Designing a minibinder for a DUF3368 domain-containing protein

Target, a DUF3368 domain-containing protein from Bacteroidota: MLIVSDTSAISNLLLIDRLTLLKYVYQNIVIPPSVHTELLELAKFGGDISKYLAAEWIEIKTPSDILLIGNLLKDLDEGEAEAIVLAKELGADYLLIDERRGYKIADKMGLTAIGLIGVLLKAKSEGHIKKVLPIVDALRNDAGFWINDKFCDEIRILAGEQ

Starting binder: RLRGLTPRQRRRLFVQFLANPDFMEKFEEDELDELADPDSPLAQKFAKTYTPEQFEVFMRVFRRKYARWKERRRRRRRRQ

The predicted pose of the binder on its target:
């Protein structure tokens, strides 16, 4: 199974010390160079990136279609554009991206986009975690992942939790 | 919201910027416009909160994303 990721999911999981969850669910993750650069810059602001640097199961690969990247940059950030193009070039099974516009563009290009909450739901269904909501609370409170109360209610229903 | 942040909140804003894919949508356009001007009072608050190296990184990344966000808003307004 081949997963390409944008910055947001990796940075969020790093900030709550749950990065290995991606290893348990997907085993191998590929990221473009711009995502790597953003993660390195996190350390300049006091982020502990040691577990990212030690993660041999995360590979960096460079997308080749510069023209397509250029077109996507009109609407998307570098990390998003490079991740979409890389996912297309590699024939990725999933693109892990949480930005709404990037998600929609990826869908139109025939990619299967997944979000961080979808990763948590899959992790629970596979027995890697017992509850999703405590992790969602940590993402909101400690990492700053913005989820409104209505969406939290939807997650509670989807996860079958109280 | 940007204008009301404490120094502690400003120090964490880059981390939240990377963690939150919809960062630009959380704040008012006039606040984002002010932050994009490095000589503005708001940008100077960030300059005083960060080290020079942090401020350079923050402003480079912010202004690149801001430019794309601003252009998307212009295109949406023209279509209305």
């Amino acid at each position: 199974m081949l997963i390409v990721s944008d910055t947001s999911a990796i940075s969020n999981l790093l900030l709550i010390d749950r990065l290995t969850l991606l290893k348990y669910v997907y085993q191998n993750i590929v990221i473009p160079p711009s995502v790597h650069t953003e993660l390195l810059e996190l350390a300049k602001f006091g982020g502990d990136i040691s577990k990212y640097l030690a993660a041999e199961w995360i590979e960096i690969k460079t997308p080749s279609d510069i023209l397509l990247i250029g077109n996507l940059l009109k609407d998307l950030d570098e990390g998003e554009a490079e991740a979409i193009v890389l996912a297309k070039e590699l024939g990725a099974d999933y693109l892990l991206i949480d930005e709404r516009r990037g998600y929609k563009i990826a869908d139109k290009m025939g990619l299967t986009a997944i979000g961080l909450i979808g990763v948590l739901l899959k992790a629970k269904s596979e027995g890697h975690i017992k509850k999703v909501l405590p992790i969602v609370d940590a993402l909101r409170n400690d990492a700053g992942f913005w989820i409104n109360d209505k969406f939290c209610d939807e997650i509670r229903i989807l996860a079958g939790e109280q | 919201r940007l204008r009301g942040l404490t120094p502690r909140q400003r120090r964490r804003l880059f981390v939240q910027f990377l963690a939150n894919p919809d960062f630009m949508e959380k704040f008012e356009e006039d606040e984002l416009d002010e932050l994009a001007d490095p000589d503005s009072p708001l940008a100077q608050k960030f300059a005083k909160t960060y080290t020079p190296e942090q401020f350079e990184v923050f402003m480079r990344v912010f202004r690149r994303k801001y430019a794309r966000w601003k252009e998307r808003r212009r295109r949406r307004r023209r279509r209305q």

All structures and binding effects described here are computed, not measured.

Design 1. The binder's Ala19 hydrogen-bonds through its backbone to the target's Ser8 and Asn12, while its Met24 has no consistent contact. Would ordering Ala19→Gly with Met24→Leu give a better binder than the starting one? Prediction: no, an equivalent binder, so the start remains the running best. Gly19 keeps only the bond to Asn12, and Leu24 stays off the interface. Backbone bonding needs no side chain, which may explain why glycine is tolerated.

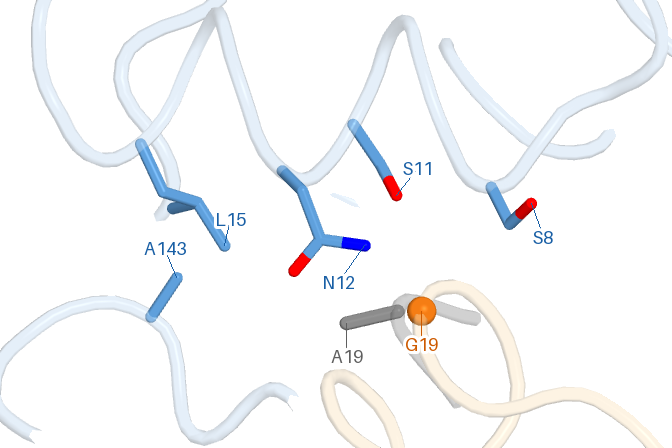
Ala19→Gly near the target's Ser8 and Asn12, with the old side chain gray, the new one orange and target residues blue. The close-ups each come from a single predicted structure, whose polar contacts are dashed; some don't hold up in repeat predictions, and the text doesn't count them.

Design 2. The binder's Arg64 forms a salt bridge with the target's Glu78. Does Arg64→Ser give better affinity than the running best has? Prediction: no, about equal affinity, and Arg64 stays. Serine makes no lasting contact, so the bridge seems to contribute little, as is common when water competes for the charges.

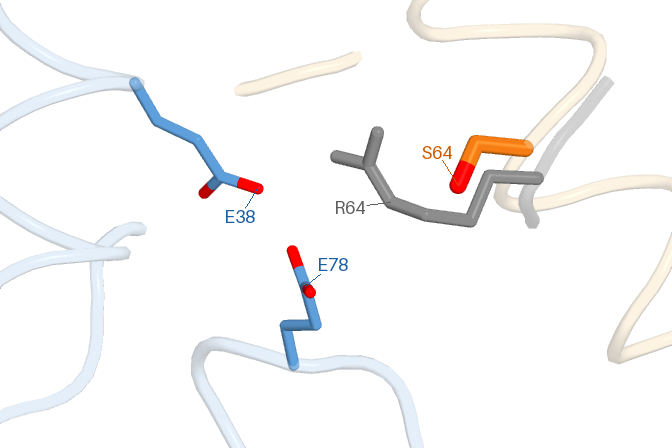
Arg64→Ser with the target's Glu38 and Glu78.

Design 3. The binder's Leu18 rests against the target's Glu38 and Leu42, and its Lys65 forms salt bridges with Glu38 and Asp77. If we introduce Leu18→Val and Lys65→Tyr, does binding go down? Prediction: yes, it drops sharply, and both are discarded. No reliable complex emerges. Valine has less reach and tyrosine lacks the positive charge, so either could be responsible.

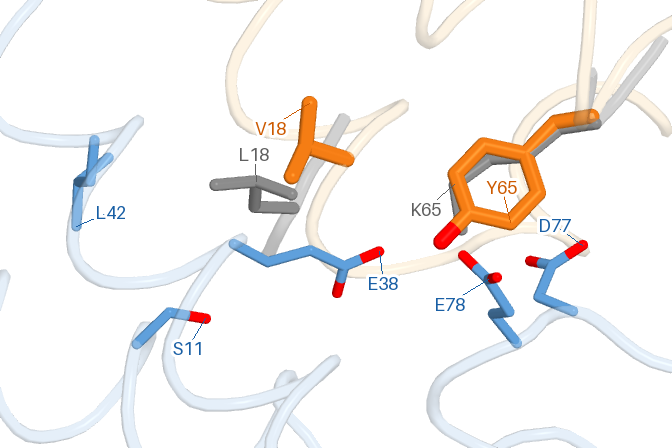
Leu18→Val and Lys65→Tyr, laid onto the earlier pose, near the target's Glu38, Leu42 and Asp77.

Design 4. The binder's Ala19 bonds to the target's Ser8 and Asn12, Lys26 lies against Trp146, Arg60 pairs with Glu41, and Arg75 engages Lys74 and Asp75. Is the variant with Ala19→Ile, Lys26→Tyr, Arg60→Gln and Arg75→Lys affinity-enhancing, affinity-reducing or neutral? Prediction: strongly affinity-reducing, so none is kept. The binder's placement becomes uncertain. Isoleucine may crowd a spot where the backbone approaches the target closely, though the other substitutions could also be to blame.

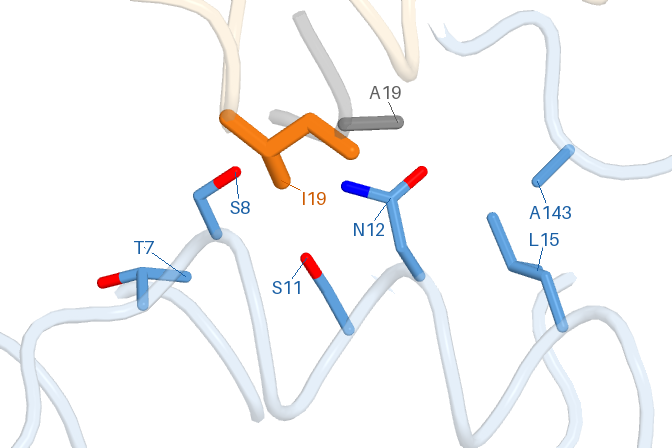
Ala19→Ile near the target's Ser8, Asn12 and Leu15.

Design 5. The binder's Leu18 touches the target's Glu38 and Leu42. How does Leu18→Glu change affinity? Prediction: it probably lowers it greatly, and leucine stays. There is no dependable model of the complex, but here one substitution accounts for the loss. Glutamate likely spoils the hydrophobic contact with Leu42 while bringing a negative charge up to Glu38.

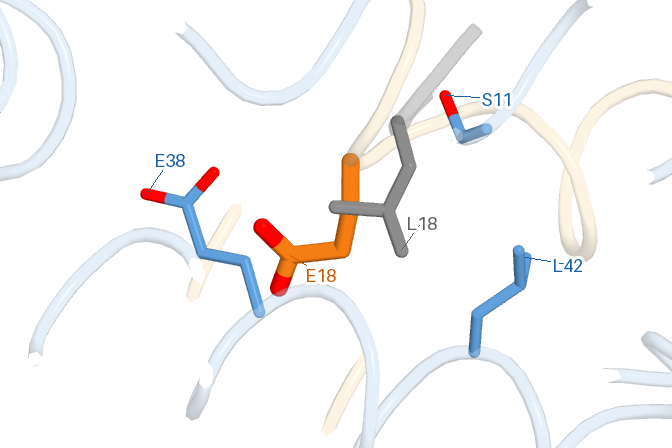
Leu18→Glu with the target's Ser11, Glu38 and Leu42.

Design 6. Near the binder's Leu18, with its contacts to the target's Glu38 and Leu42, Pro21 sits against the target's Ser8, Asp98 and Glu99. Would ordering Leu18→Ile with Pro21→Met give a better binder? Prediction: no, a much worse binder, and neither is adopted. No clear binding arrangement is found. Isoleucine's branching near the backbone may fit poorly, or losing proline's rigidity may unsettle the start of the second helix.

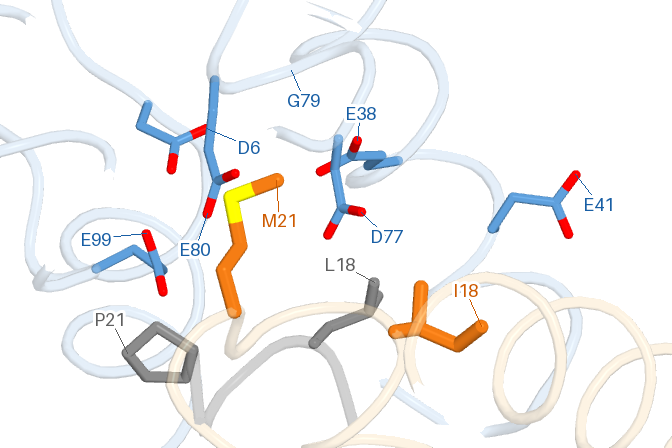
Pro21→Met and Leu18→Ile near the target's Glu38, Asp77 and Glu99.

Design 7. The binder's Arg12 bonds to the backbone of the target's Asp142, and Ala19 to Ser8 and Asn12. Its Asp22 lies near the like-charged Glu99, while its Gln54 bonds to the Lys44 backbone and touches Phe45. Do Arg12→Gln, Ala19→Gly, Asp22→Glu and Gln54→Glu together give better affinity than the running best has? Prediction: yes, far better affinity, making this the running best.

The binder shifts position. Gln12 bonds to the target's Asn141 backbone and lies along Ala143 and Gly144, and Gly19 bonds to Ser8. Glu22, still near Glu99, gains a salt bridge to Arg101, plausibly through its extra length. Glu54 retains only Phe45. Elsewhere, the binder's Arg8 engages the target's Asn141 and Asp142, and its Gln16 bonds to Asn12. These new polar links may explain the gain, but no single substitution can be credited.

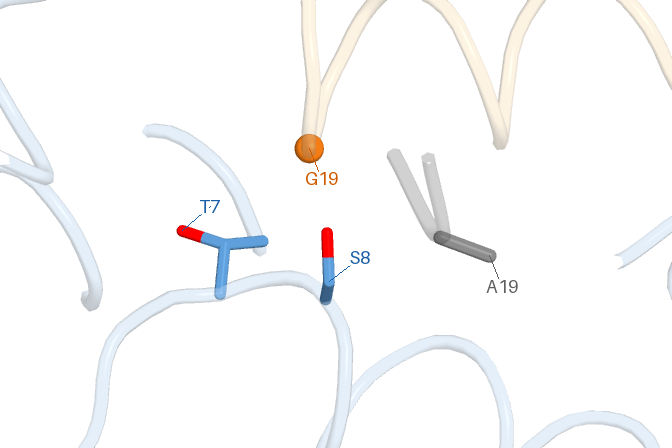
Ala19→Gly near the target's Thr7 and Ser8, with the old binder laid onto the new pose.

Design 8. The binder's Gln12 contacts the target's Asn141, Ala143 and Gly144, Lys26 touches Trp146, and Glu54 touches Phe45; binder Phe46 has no regular partner. If we introduce Gln12→Arg, Lys26→Gln, Phe46→Tyr and Glu54→Gln, does binding go down? Prediction: yes, it drops steeply, and all are set aside. The complex cannot be modelled reliably. Two substitutions undo parts of Design 7, hinting that Gln12 or Glu54 matters, but the other two cloud that inference.

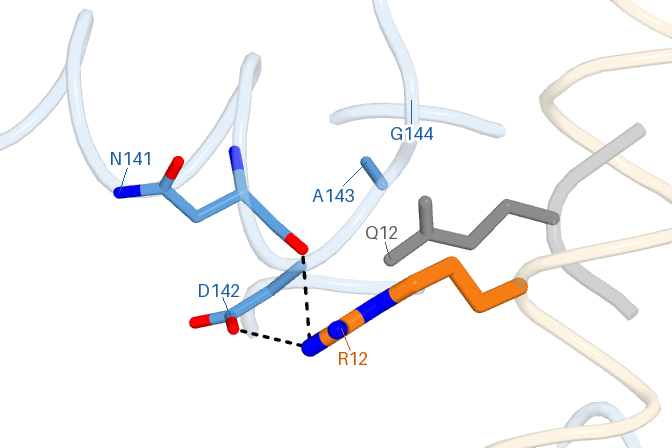
Gln12→Arg beside the target's Asn141 to Gly144.

Design 9. The binder's Phe14 meets the target's Glu41 and Phe45, and Gln16 bonds to Asn12 and the Ala143 backbone. Its Glu54 touches Phe45, and its Arg76 lies against Arg101. Is the variant with Phe14→Trp, Gln16→Lys, Glu54→Arg and Arg76→Tyr affinity-enhancing, affinity-reducing or neutral? Prediction: strongly affinity-reducing, leaving the running best unchanged. With no trustworthy structure, the cause is open: tryptophan may be too bulky, or lysine may fail to replace glutamine's hydrogen bonds.

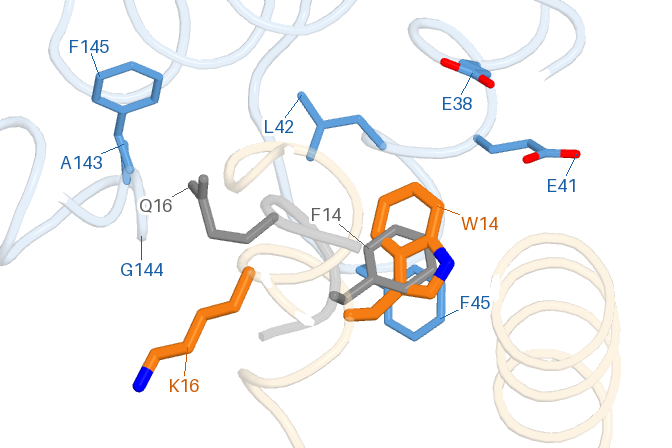
Phe14→Trp and Gln16→Lys near the target's Glu41, Phe45, Ala143 and Gly144.

Design 10. The binder's Arg11 grazes the target's Phe45, and its Phe23 leans on Trp146. How do Arg11→Lys and Phe23→Val change affinity? Prediction: they probably lower it greatly, so neither is kept. Both new residues retain those partners, but binder Lys26 loses Trp146, and binder Gln16 trades its bonds to Asn12 and Ala143 for one to Gly144. Small valine is the likelier cause, since it would cover less of the tryptophan, though it is not tested alone.

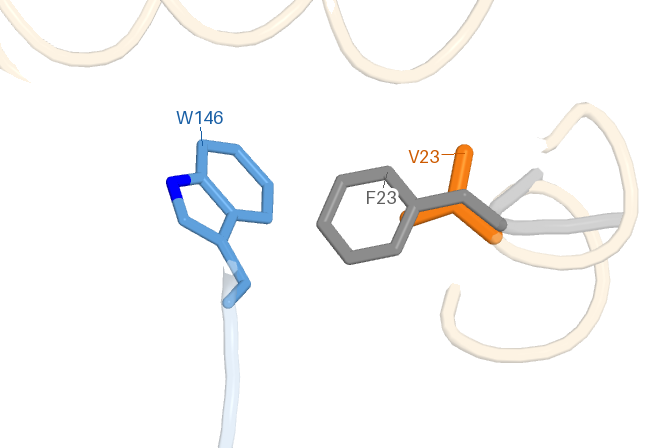
Phe23→Val with the target's Trp146.

Design 11. The binder's Met24 makes no persistent contact with the target. Would ordering Met24→Leu give a better binder than the running best? Prediction: yes, a better binder, and it becomes the running best. Leu24 also stays clear of the target, although binder Val57 gains contact with the target's Phe45. The contacts explain little; leucine may steady the binder's fold. No gain appeared when it accompanied Gly19 in Design 1, so context may matter.

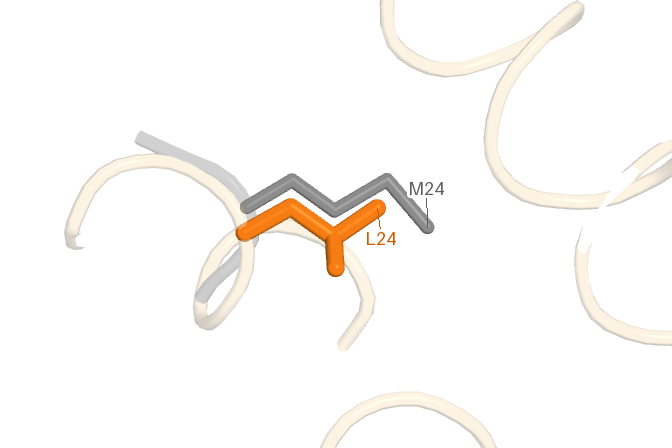
Met24→Leu, with no target residue close enough to draw.

Design 12. The binder's Phe14 touches the target's Glu41 and Phe45, Leu18 touches Glu38 and Leu42, Glu54 touches Phe45, and Arg76 touches Arg101. Do Phe14→Tyr, Leu18→Ile, Glu54→Arg and Arg76→Leu give better affinity than the running best has? Prediction: no, far poorer affinity, and all are rejected. Tyr14 bonds to the Glu41 backbone, Arg54 keeps Phe45, and Leu76 only brushes Arg101. Ile18 loses Leu42, while binder Val57 and Val61 lose their hold on the target's Glu41, Lys44 and Phe45. Looser hydrophobic packing probably outweighs the new bond.

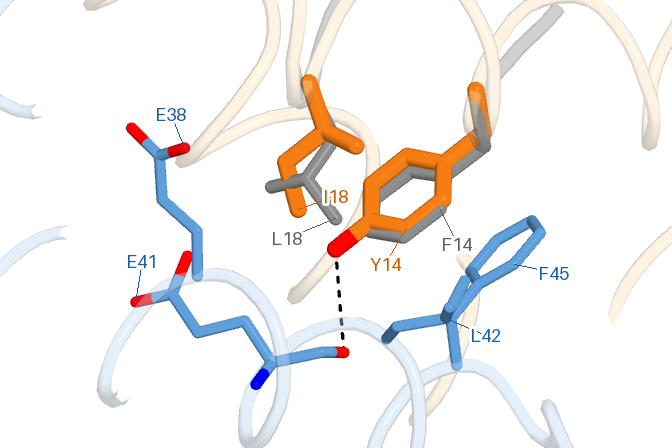
Leu18→Ile and Phe14→Tyr with the target's Glu38, Glu41, Leu42 and Phe45.

Design 13. The binder's Pro21 now sits against the target's Asp77, Glu22 pairs with Arg101, and Tyr50 and Phe58 both touch Phe45. If we introduce Pro21→Val, Glu22→Asp, Tyr50→Phe and Phe58→Ile, does binding go down? Prediction: yes, it drops heavily, and the running best stands. No convincing placement is found. Aspartate may fall short of Arg101, and losing the proline or the Phe58 ring could also hurt.

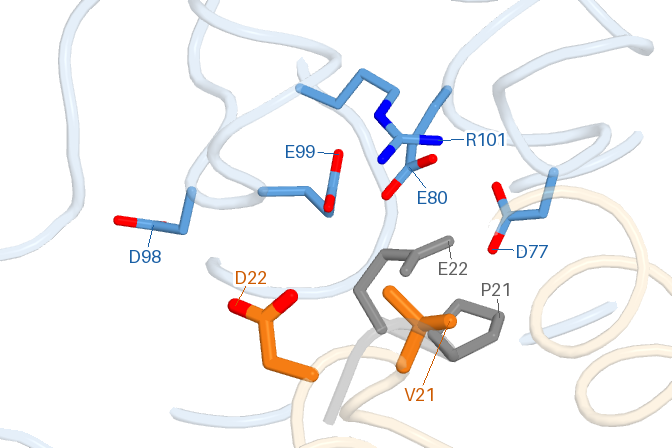
Glu22→Asp and Pro21→Val near the target's Asp77, Glu99 and Arg101.

Design 14. The binder's Leu18 contacts the target's Glu38 and Leu42, and its Lys26 contacts Trp146. Is the variant with Leu18→Arg and Lys26→Phe affinity-enhancing, affinity-reducing or neutral? Prediction: strongly affinity-reducing, so both are dropped. The modelled complex is unreliable. Although arginine could pair with Glu38, position 18 seems to need leucine's shape and hydrophobicity more than a complementary charge. Phe26 may share the blame.

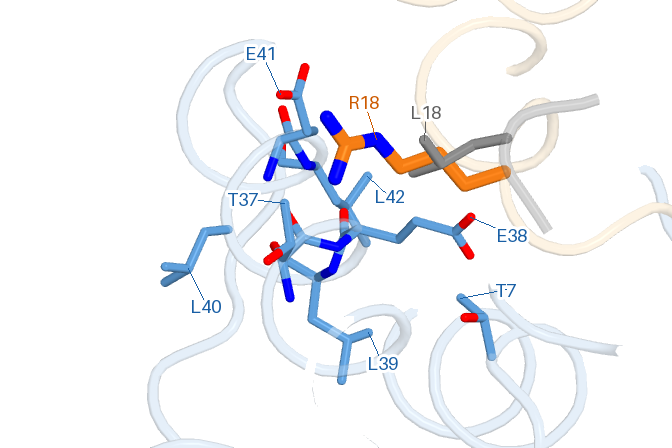
Leu18→Arg, laid onto the earlier pose, near the target's Glu38, Glu41 and Leu42.

Design 15. The binder's Arg1 has no stable contact, and its Phe23 rests on the target's Trp146. How do Arg1→Met and Phe23→Tyr change affinity? Prediction: they probably raise it, giving a new running best. Met1 stays away from the target. Tyr23 keeps the Trp146 contact and adds a hydrogen bond to the Gly144 backbone. Retaining the ring while adding a hydroxyl is the likelier source of the gain, though the two substitutions are not separated.

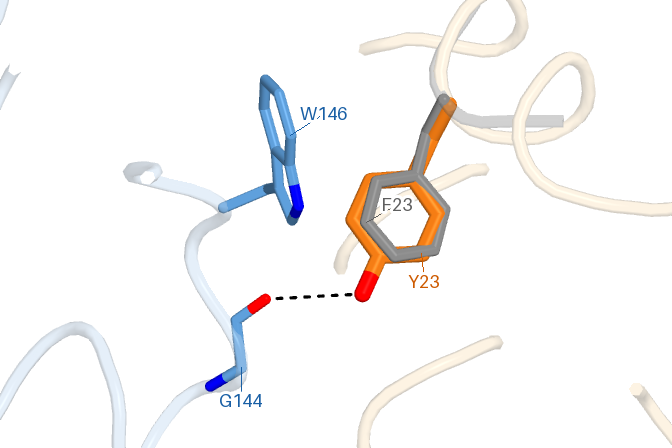
Phe23→Tyr with the target's Gly144 and Trp146.

Design 15 is the best overall and is predicted to bind far better than the start. It carries Arg1→Met, Arg12→Gln, Ala19→Gly, Asp22→Glu, Phe23→Tyr, Met24→Leu and Gln54→Glu.

Final binder: MLRGLTPRQRRQLFVQFLGNPEYLEKFEEDELDELADPDSPLAQKFAKTYTPEEFEVFMRVFRRKYARWKERRRRRRRRQ

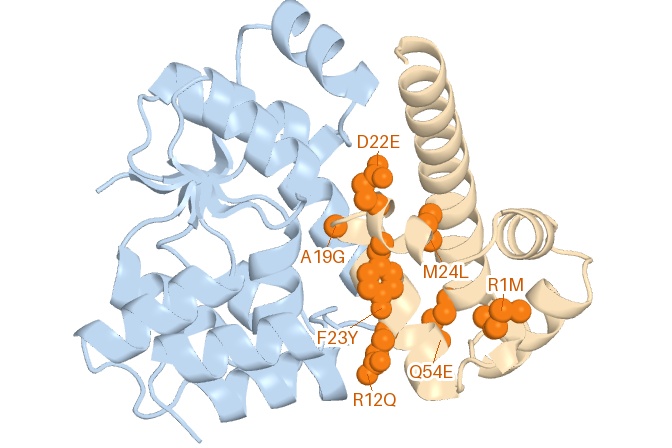
The final complex, with the target pale blue, the binder pale orange and side chains that differ from the start as orange spheres.

The predictions favor a binder that covers two hydrophobic sites. At the target's Leu42 and Phe45, they favor leucine at binder position 18, supported by Phe14, Tyr50, Val57 and Phe58. At the target's Trp146, they favor an aromatic ring at 23, preferably tyrosine, with Lys26 alongside. Away from the interface, they prefer leucine at 24.

Around these sites, the favored binder has glutamines at 12 and 16 bonding to the target's Asn141 to Ala143 stretch, a tiny residue at 19, and glutamate at 22 reaching the target's Arg101. Binder Arg60 and Lys65 meet the target's acidic Glu41, Glu38 and Asp77, whereas the Arg64 bridge appears dispensable.

Above all, the predictions argue against replacing Leu18, since every variant that does so fares far worse. On weaker evidence from combined substitutions, they also discourage bulk at 19, a small side chain at 23, and replacing Pro21 or Lys26.